# A nanobody against a TetR family regulator

The target is a TetR family transcriptional regulator from Chloroflexota, possibly just one domain of it: MGKRRWLNCELVIGRAMVMADAAGSATAVSLTALAESLDVRALSLYNHVASLEDLQHGMAVAGVRLLLDELRVAAVGLVARPSLEAMAHAYGHFAHNHPGIYPLTVRAPEPDDAELGMLAQELV

The starting binder is a nanobody: QVQLVESGGGLVQAEGSLRLSCLVSGDIDYALAIGWYRQAPGKQREFVARITVPSKIDYADSVRGRFTISKDNSKKTLYLQMGSLQPEDTAVYYCRLLTLSSYWGQGTQVTVSS

Backbone model:
Amino acid sequence: MGKRRWLNCELVIGRAMVMADAAGSATAVSLTALAESLDVRALSLYNHVASLEDLQHGMAVAGVRLLLDELRVAAVGLVARPSLEAMAHAYGHFAHNHPGIYPLTVRAPEPDDAELGMLAQELV
Amino acid sequence: QVQLVESGGGLVQAEGSLRLSCLVSGDIDYALAIGWYRQAPGKQREFVARITVPSKIDYADSVRGRFTISKDNSKKTLYLQMGSLQPEDTAVYYCRLLTLSSYWGQGTQVTVSS
Repeated sequence: MGKRRWLNCELVIGRAMVMADAAGSATAVSLTALAESLDVRALSLYNHVASLEDLQHGMAVAGVRLLLDELRVAAVGLVARPSLEAMAHAYGHFAHNHPGIYPLTVRAPEPDDAELGMLAQELV
Repeated sequence: QVQLVESGGGLVQAEGSLRLSCLVSGDIDYALAIGWYRQAPGKQREFVARITVPSKIDYADSVRGRFTISKDNSKKTLYLQMGSLQPEDTAVYYCRLLTLSSYWGQGTQVTVSS
């Protein structure tokens, strides 16, 4: 018996990201499984995500933001080669620690998503 | 809105032990990772220990075998049991929570005297 809770977009996307990493793949996350995990009806999820594709897009944006934060933290106070080496280690750790989310961060940006495109360019 | 409050730091002699706590306020149902970092004066902040979903635990090589990370979800508390402390462990220890964003606590000072 799950607790009742007020849904918001952060909880929906955040729970999906946890499920993806726990399973090792974002393709393991369905709207039905997500609704069950949150103890809500699947219909309630549509107030926050339009489709599975929209959910995966939200997960990708959040994943890229987290990856960039890891790289920034790793590079603080470093320049040149040491900064690049620290970021490379952080990138590898992110990929290993987030096997469900990480593949979403390497997809090509879609034309109608300027935020994801801008964030993805910062990784290159 | 999430807040992290570390406690349990202090002054301890070499070979001593301390237990750090990090109380998390706010919703952590979707935490991807939670862990400890530390920063000594004039040095970079460095990774110490982390729990990543579903239950993967990682340690920095410098603390492996001496430190134990654990959590109690019912108390929303992360712990770091530090044993065999050395002067090189002197630092401010920070709790970090990873959700859709990265959250840091304000830190607790650990000082290990010889």

Numbering runs sequentially along each chain, without an antibody scheme. The site is mostly helical, spanning parts of the target's Glu10 to Ala22, Ala62 to Leu78 and His96 to Ile101. It mixes nonpolar side chains with acidic ones, including Glu10, Asp69 and Glu70.

All structures and binding outcomes here come from computation, not measurement. Each mutant is built on, and compared with, the best design so far, called the baseline.

## 1. p.Leu100Ile

The binder's Leu100, in CDR3, lies against the target's Glu10, Ile13, Gly14 and Met17. The binder bearing p.Leu100Ile is predicted to engage the target more tightly, and becomes the baseline.

Ile100 trades Gly14 and Met17 for Ala62. In CDR1, Tyr30 exchanges target Glu10 for Arg15, Leu32 reaches Asp21, and Asp29 loses its salt bridge to Arg5. The gain may reflect this resettling more than isoleucine's own contacts.

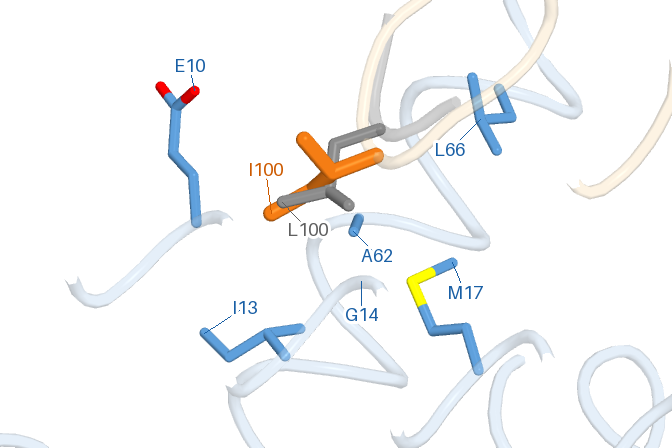
The p.Leu100Ile swap near target Glu10, Ile13, Met17 and Ala62, with the old side chain gray, the new one orange and target residues blue. Each close-up shows one of several predicted models, with close polar atoms joined by dashes; the text counts only contacts that most of the models share.

## 2. p.Ala31Tyr/p.Arg96Gln

Ala31 in CDR1 grazes target Val18, while Arg96 in CDR3 forms salt bridges with target Asp69 and Glu70. If these swaps are introduced, the computed verdict for binding is severe impairment.

Tyr31 adds no real contact, and neutral Gln96 only brushes Glu70. Lost charge pairing is a likely cause, though the swaps are not separated.

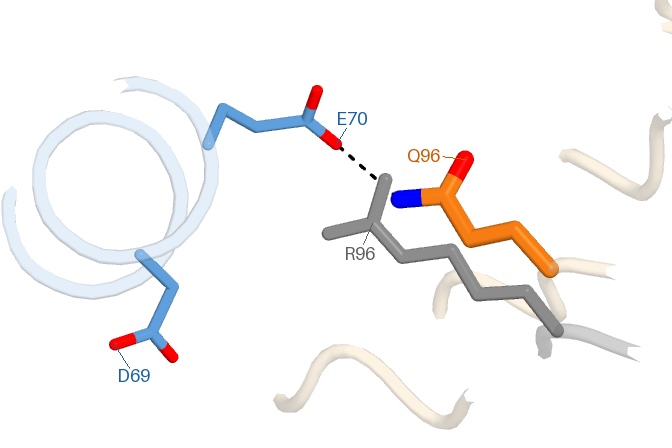
The p.Arg96Gln swap beside target Asp69 and Glu70.

## 3. p.Arg50Gln/p.Asp58Asn

The CDR2 residues Arg50 and Asp58 both skim target Asn97. This variant is predicted to leave the binder less able to bind.

The new amides remain just as marginal, while binder Lys56 loses a hydrogen bond to target His96. Direct contacts at the swapped positions do not explain the decline.

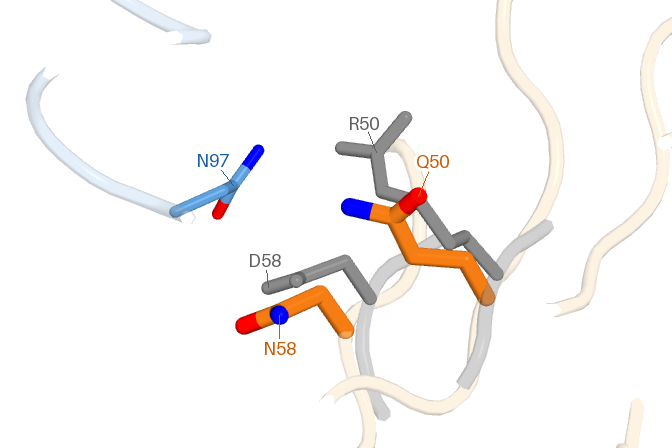
The p.Arg50Gln/p.Asp58Asn swaps near target Asn97.

## 4. p.Lys56Gly/p.Arg96Tyr

Lys56 in CDR2 hydrogen-bonds to target His96 and Asn97, and Arg96 pairs with the acidic Asp69 and Glu70. With these swaps, the binder is expected to bind far less tightly.

Gly56 has no lasting contact, and Tyr96 offers only a hydrogen bond to Asp69. The pose shifts, and binder Arg50 pairs with Glu70. Removing polar anchors from both loops probably unseats the binder.

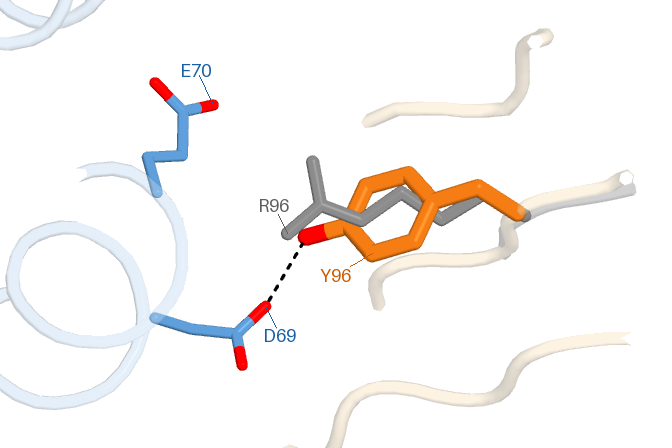
The p.Arg96Tyr swap beside target Asp69 and Glu70.

## 5. p.Val53Ile/p.Ile100Leu

Val53 in CDR2 rests on target Asp21, and Ile100 on Glu10, Ile13 and Ala62. Versus the baseline, this mutant binds much worse in the model.

Leu100 keeps those partners. Ile53 moves to Met17 and Val18, with a backbone hydrogen bond to His98, while binder Leu32 and Pro54 leave Asp21 and Ala22. The larger residue 53 may displace its neighbours, but is not tested alone.

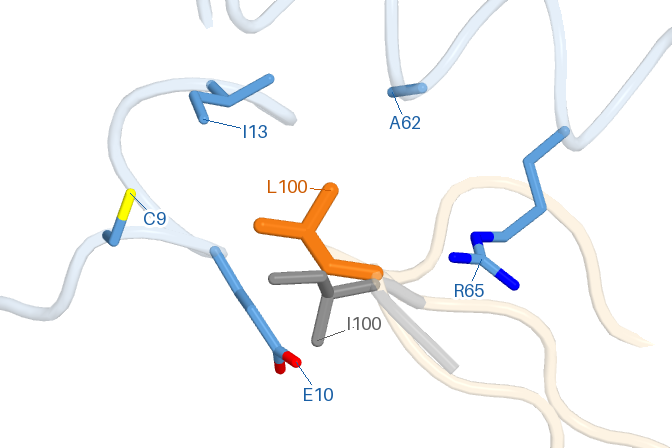
The p.Ile100Leu swap near target Glu10, Ile13 and Ala62, with the old binder laid onto the new pose.

## 6. p.Thr52Leu/p.Ser101Trp

Thr52 in CDR2 now has only glancing contact with target Asn97, as does Ser101 in CDR3 with Leu66. The binder bearing both swaps is predicted to engage the target more tightly, and is carried forward.

Leu52 settles against Asn97. Trp101 hydrogen-bonds to Glu10 and leans on Arg65, which also gains a hydrogen bond from the backbone of binder Ile100. Larger side chains plausibly fill unused space, though neither can take the credit alone.

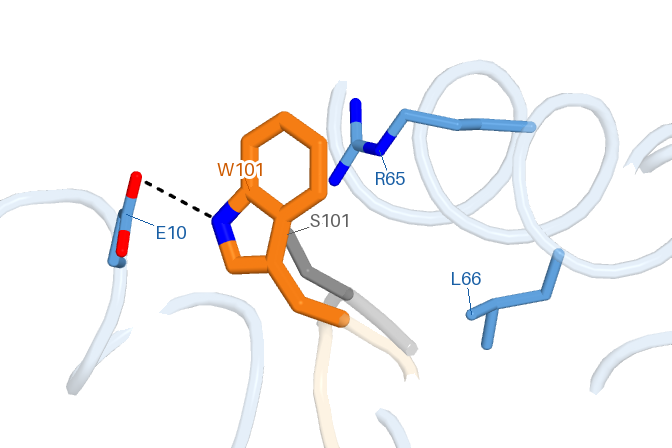
The p.Ser101Trp swap among target Glu10, Arg65 and Leu66.

## 7. p.Arg50Ser/p.Leu52Gln

Arg50 lies at the fringe of target Asn97, while Leu52 presses against it. If these swaps are introduced, the modelled verdict is a large loss of binding.

Ser50 falls out of contact, and Gln52 stays on Asn97, adding a hydrogen bond. Farther off, framework Gln44 releases the target's Val76 backbone and Leu78. The new bond apparently cannot offset the other changes.

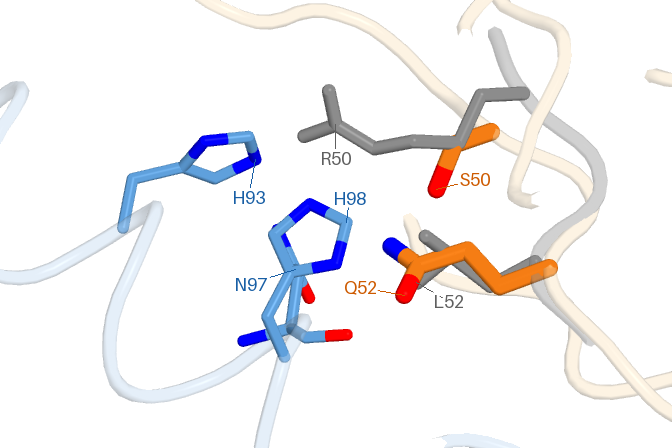
The p.Arg50Ser/p.Leu52Gln swaps near target His93, Asn97 and His98.

## 8. p.Arg96Tyr

Arg96, the partner of target Asp69 and Glu70, now changes alone. The variant is thought, on computed evidence, to be less able to bind.

Tyr96 holds no stable contact. This isolates the arginine's value: a long, positive side chain seems to suit the adjacent carboxylates as a neutral ring does not.

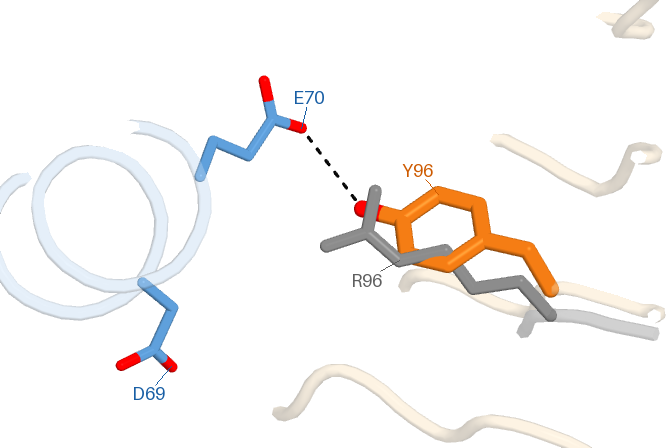
The p.Arg96Tyr swap with target Asp69 and Glu70.

## 9. p.Leu32Ile

Leu32 in CDR1 nestles among target Met17, Val18, Asp21 and Ile101. With p.Leu32Ile, the binder is expected to bind much less tightly.

Ile32 retains only Met17 and Val18. Binder Pro54 also leaves Ala22, and Lys56 and Trp101 lose hydrogen bonds to His96 and Glu10. Isoleucine branches nearer the backbone, so shape probably matters here beyond hydrophobicity.

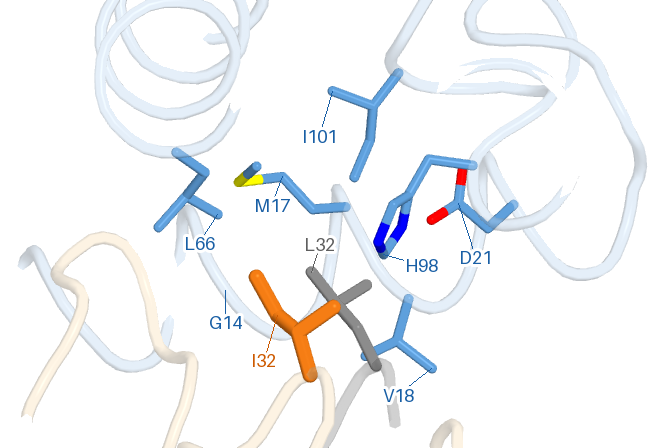
The p.Leu32Ile swap among target Met17, Val18, Asp21 and Ile101.

## 10. p.Arg96Gly/p.Leu98Arg

In CDR3, Arg96 bridges target Asp69 and Glu70, and Leu98 covers Leu66. Versus the baseline, this mutant is predicted to bind far worse.

Gly96 loses contact. Arg98 still touches Leu66 and pairs with Asp69, but does not take over Glu70, and binder Gln44 lets go of Val76 and Leu78. A relocated charge seems a poor substitute for the original.

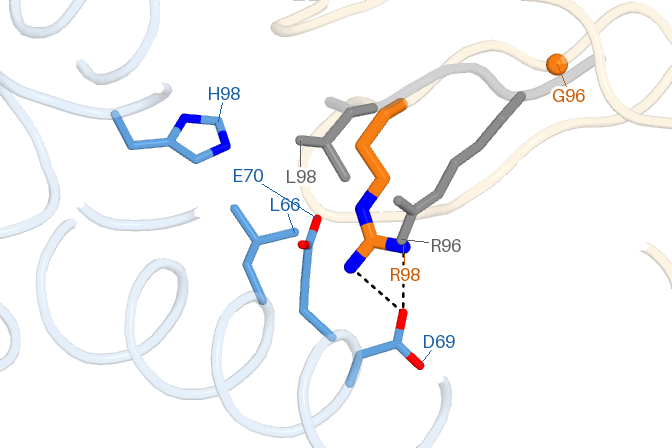
The p.Arg96Gly/p.Leu98Arg swaps near target Leu66, Asp69 and Glu70.

## 11. p.Ala31Leu/p.Pro54Phe

Ala31 just reaches target Val18, and Pro54 in CDR2 sits against Ala22. The binder bearing these swaps is predicted to engage the target far less tightly.

The model cannot place this mutant reliably, so no new contacts can be read. Added bulk or altered loop shape could be responsible, but both are conjecture.

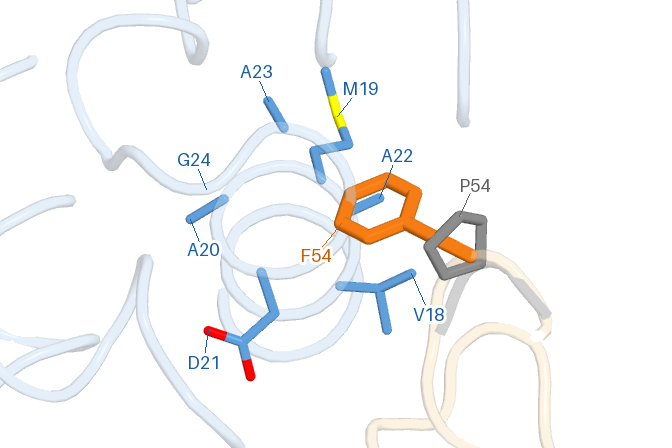
The p.Pro54Phe swap near target Asp21 and Ala22, with the variant laid onto the earlier design's pose.

## 12. p.Tyr30His/p.Ala31Trp

Tyr30 spreads over target Leu11, Gly14 and Arg15, while Ala31 grazes Val18. If these swaps are introduced, the computed verdict is essentially no change in binding, and the baseline stays.

His30 keeps only Gly14, Trp31 remains peripheral, and binder Asp29 gains a salt bridge to Arg15. That bridge may compensate for lost packing. Position 31 appears to tolerate bulk without using it.

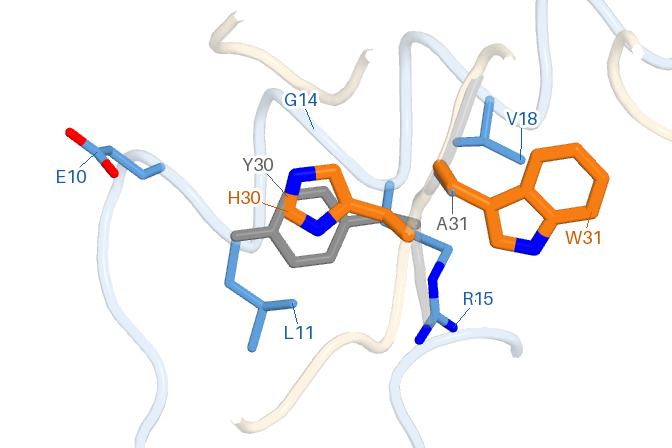
The p.Tyr30His/p.Ala31Trp swaps near target Leu11, Gly14, Arg15 and Val18.

## 13. p.Arg50Asn

Arg50 makes only faint contact with target Asn97. The p.Arg50Asn variant is predicted to leave the binder less able to bind.

Asn50 has no persistent partner, and contacts explain little. Mutants 3 and 7 also removed this arginine and declined, so its charge may attract the acidic site at a distance, or it may support the binder's own structure.

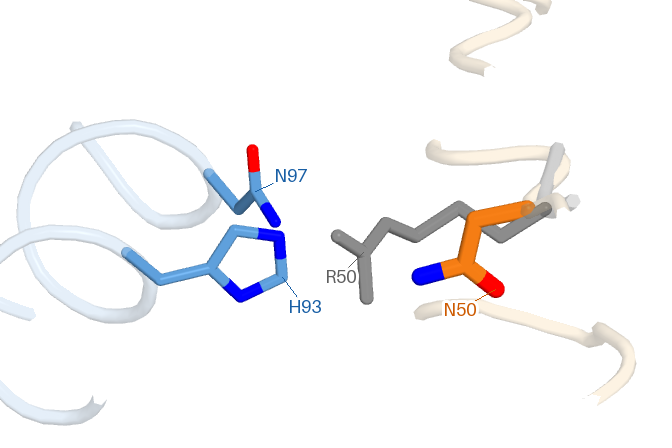
The p.Arg50Asn swap near target His93 and Asn97.

## 14. p.Tyr30Leu/p.Pro54Arg

Tyr30 touches target Leu11, Gly14 and Arg15, and Pro54 touches Ala22. With these swaps, the binder is expected to bind more tightly, giving a new baseline.

Leu30 keeps Leu11 and Arg15, while binder Leu32 slips off Asp21. Arg54 stays on Ala22 and hydrogen-bonds to its backbone, which proline cannot do. That bond is a plausible benefit, but either swap could drive the gain.

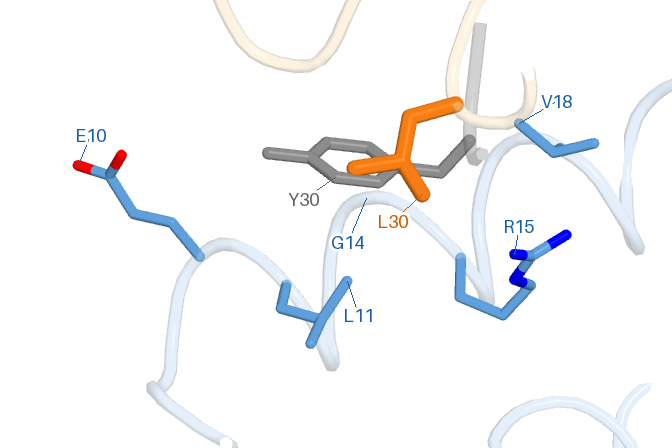
The p.Tyr30Leu swap near target Leu11, Gly14 and Arg15.

## 15. p.Trp101Ser

Trp101 hydrogen-bonds to target Glu10 and lies against both it and Arg65. Versus the baseline, p.Trp101Ser binds about equally well in the model and is not adopted.

Ser101 merely skims Leu66, and the backbone bond from binder Ile100 to Arg65 disappears. These contacts seem dispensable here, hinting that Leu52 mattered more in mutant 6, although the background has since changed.

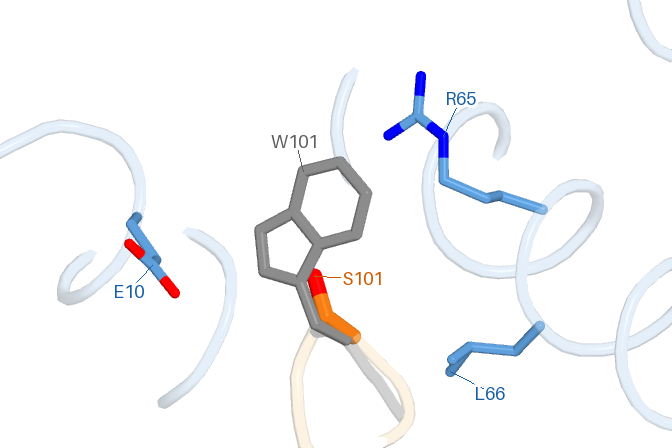
The p.Trp101Ser swap among target Glu10, Arg65 and Leu66.

## 16. p.Ile100Leu

Ile100 contacts target Glu10, Ile13 and Ala62, and its backbone bonds to Arg65. The binder bearing p.Ile100Leu is predicted to engage the target about as tightly as the baseline, which is retained.

Leu100 loses only Ala62. Isoleucine's advantage in mutant 1 therefore appears to depend on context, and suspicion in mutant 5 falls more on Ile53.

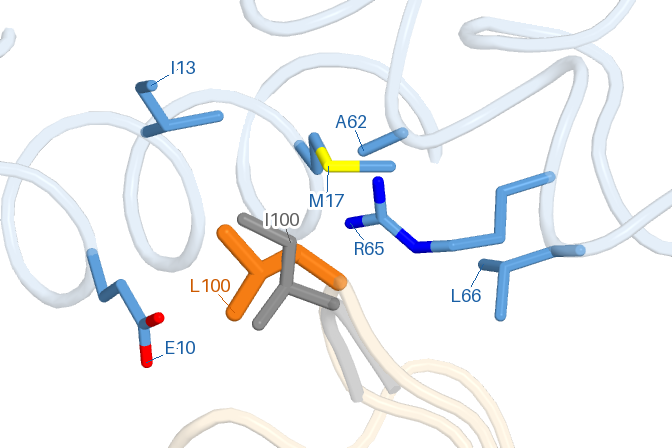
The p.Ile100Leu swap near target Glu10, Ile13, Ala62 and Arg65.

## What the target wants

The best design is mutant 14, carrying p.Tyr30Leu/p.Thr52Leu/p.Pro54Arg/p.Leu100Ile/p.Ser101Trp. It is predicted to bind far better than the starting nanobody, with a confidently modelled interface: QVQLVESGGGLVQAEGSLRLSCLVSGDIDLALAIGWYRQAPGKQREFVARILVRSKIDYADSVRGRFTISKDNSKKTLYLQMGSLQPEDTAVYYCRLLTIWSYWGQGTQVTVSS

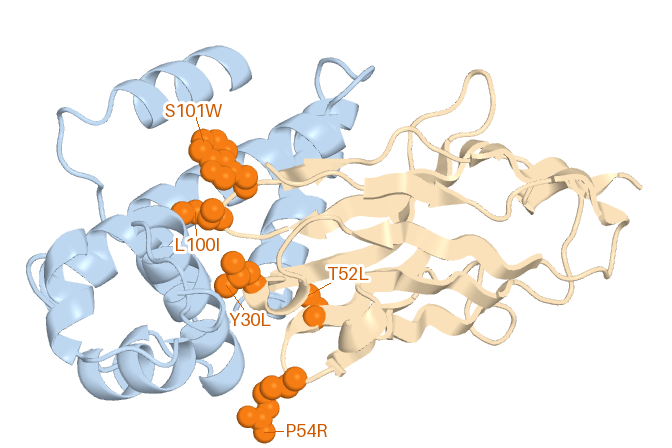
The final complex, with the target pale blue, the binder pale orange and side chains that differ from the start as orange spheres.

The predictions favor aliphatic packing on the target's helices: binder Leu32 against Met17, Val18 and Ile101, and isoleucine or leucine at 100 against Glu10 and Ile13. They also favor Arg96 opposite Asp69 and Glu70, and Arg50 despite its sparse contacts.

Supported only as pairs are Leu30 with Arg54, touching target Leu11, Arg15 and Ala22, and Leu52 with Trp101, where the tryptophan later seems optional. Binder Val53, Lys56 and Leu98 are prudent to keep, though never changed alone. Framework Gln44 and Trp104 and CDR3 Ser102 contact the target but remain untested.

The predictions argue against isoleucine at 32 and against neutral replacements at 50 or 96. Bulk at 31 shows no benefit, and an extra contact is no guarantee of better predicted binding when established ones are disturbed.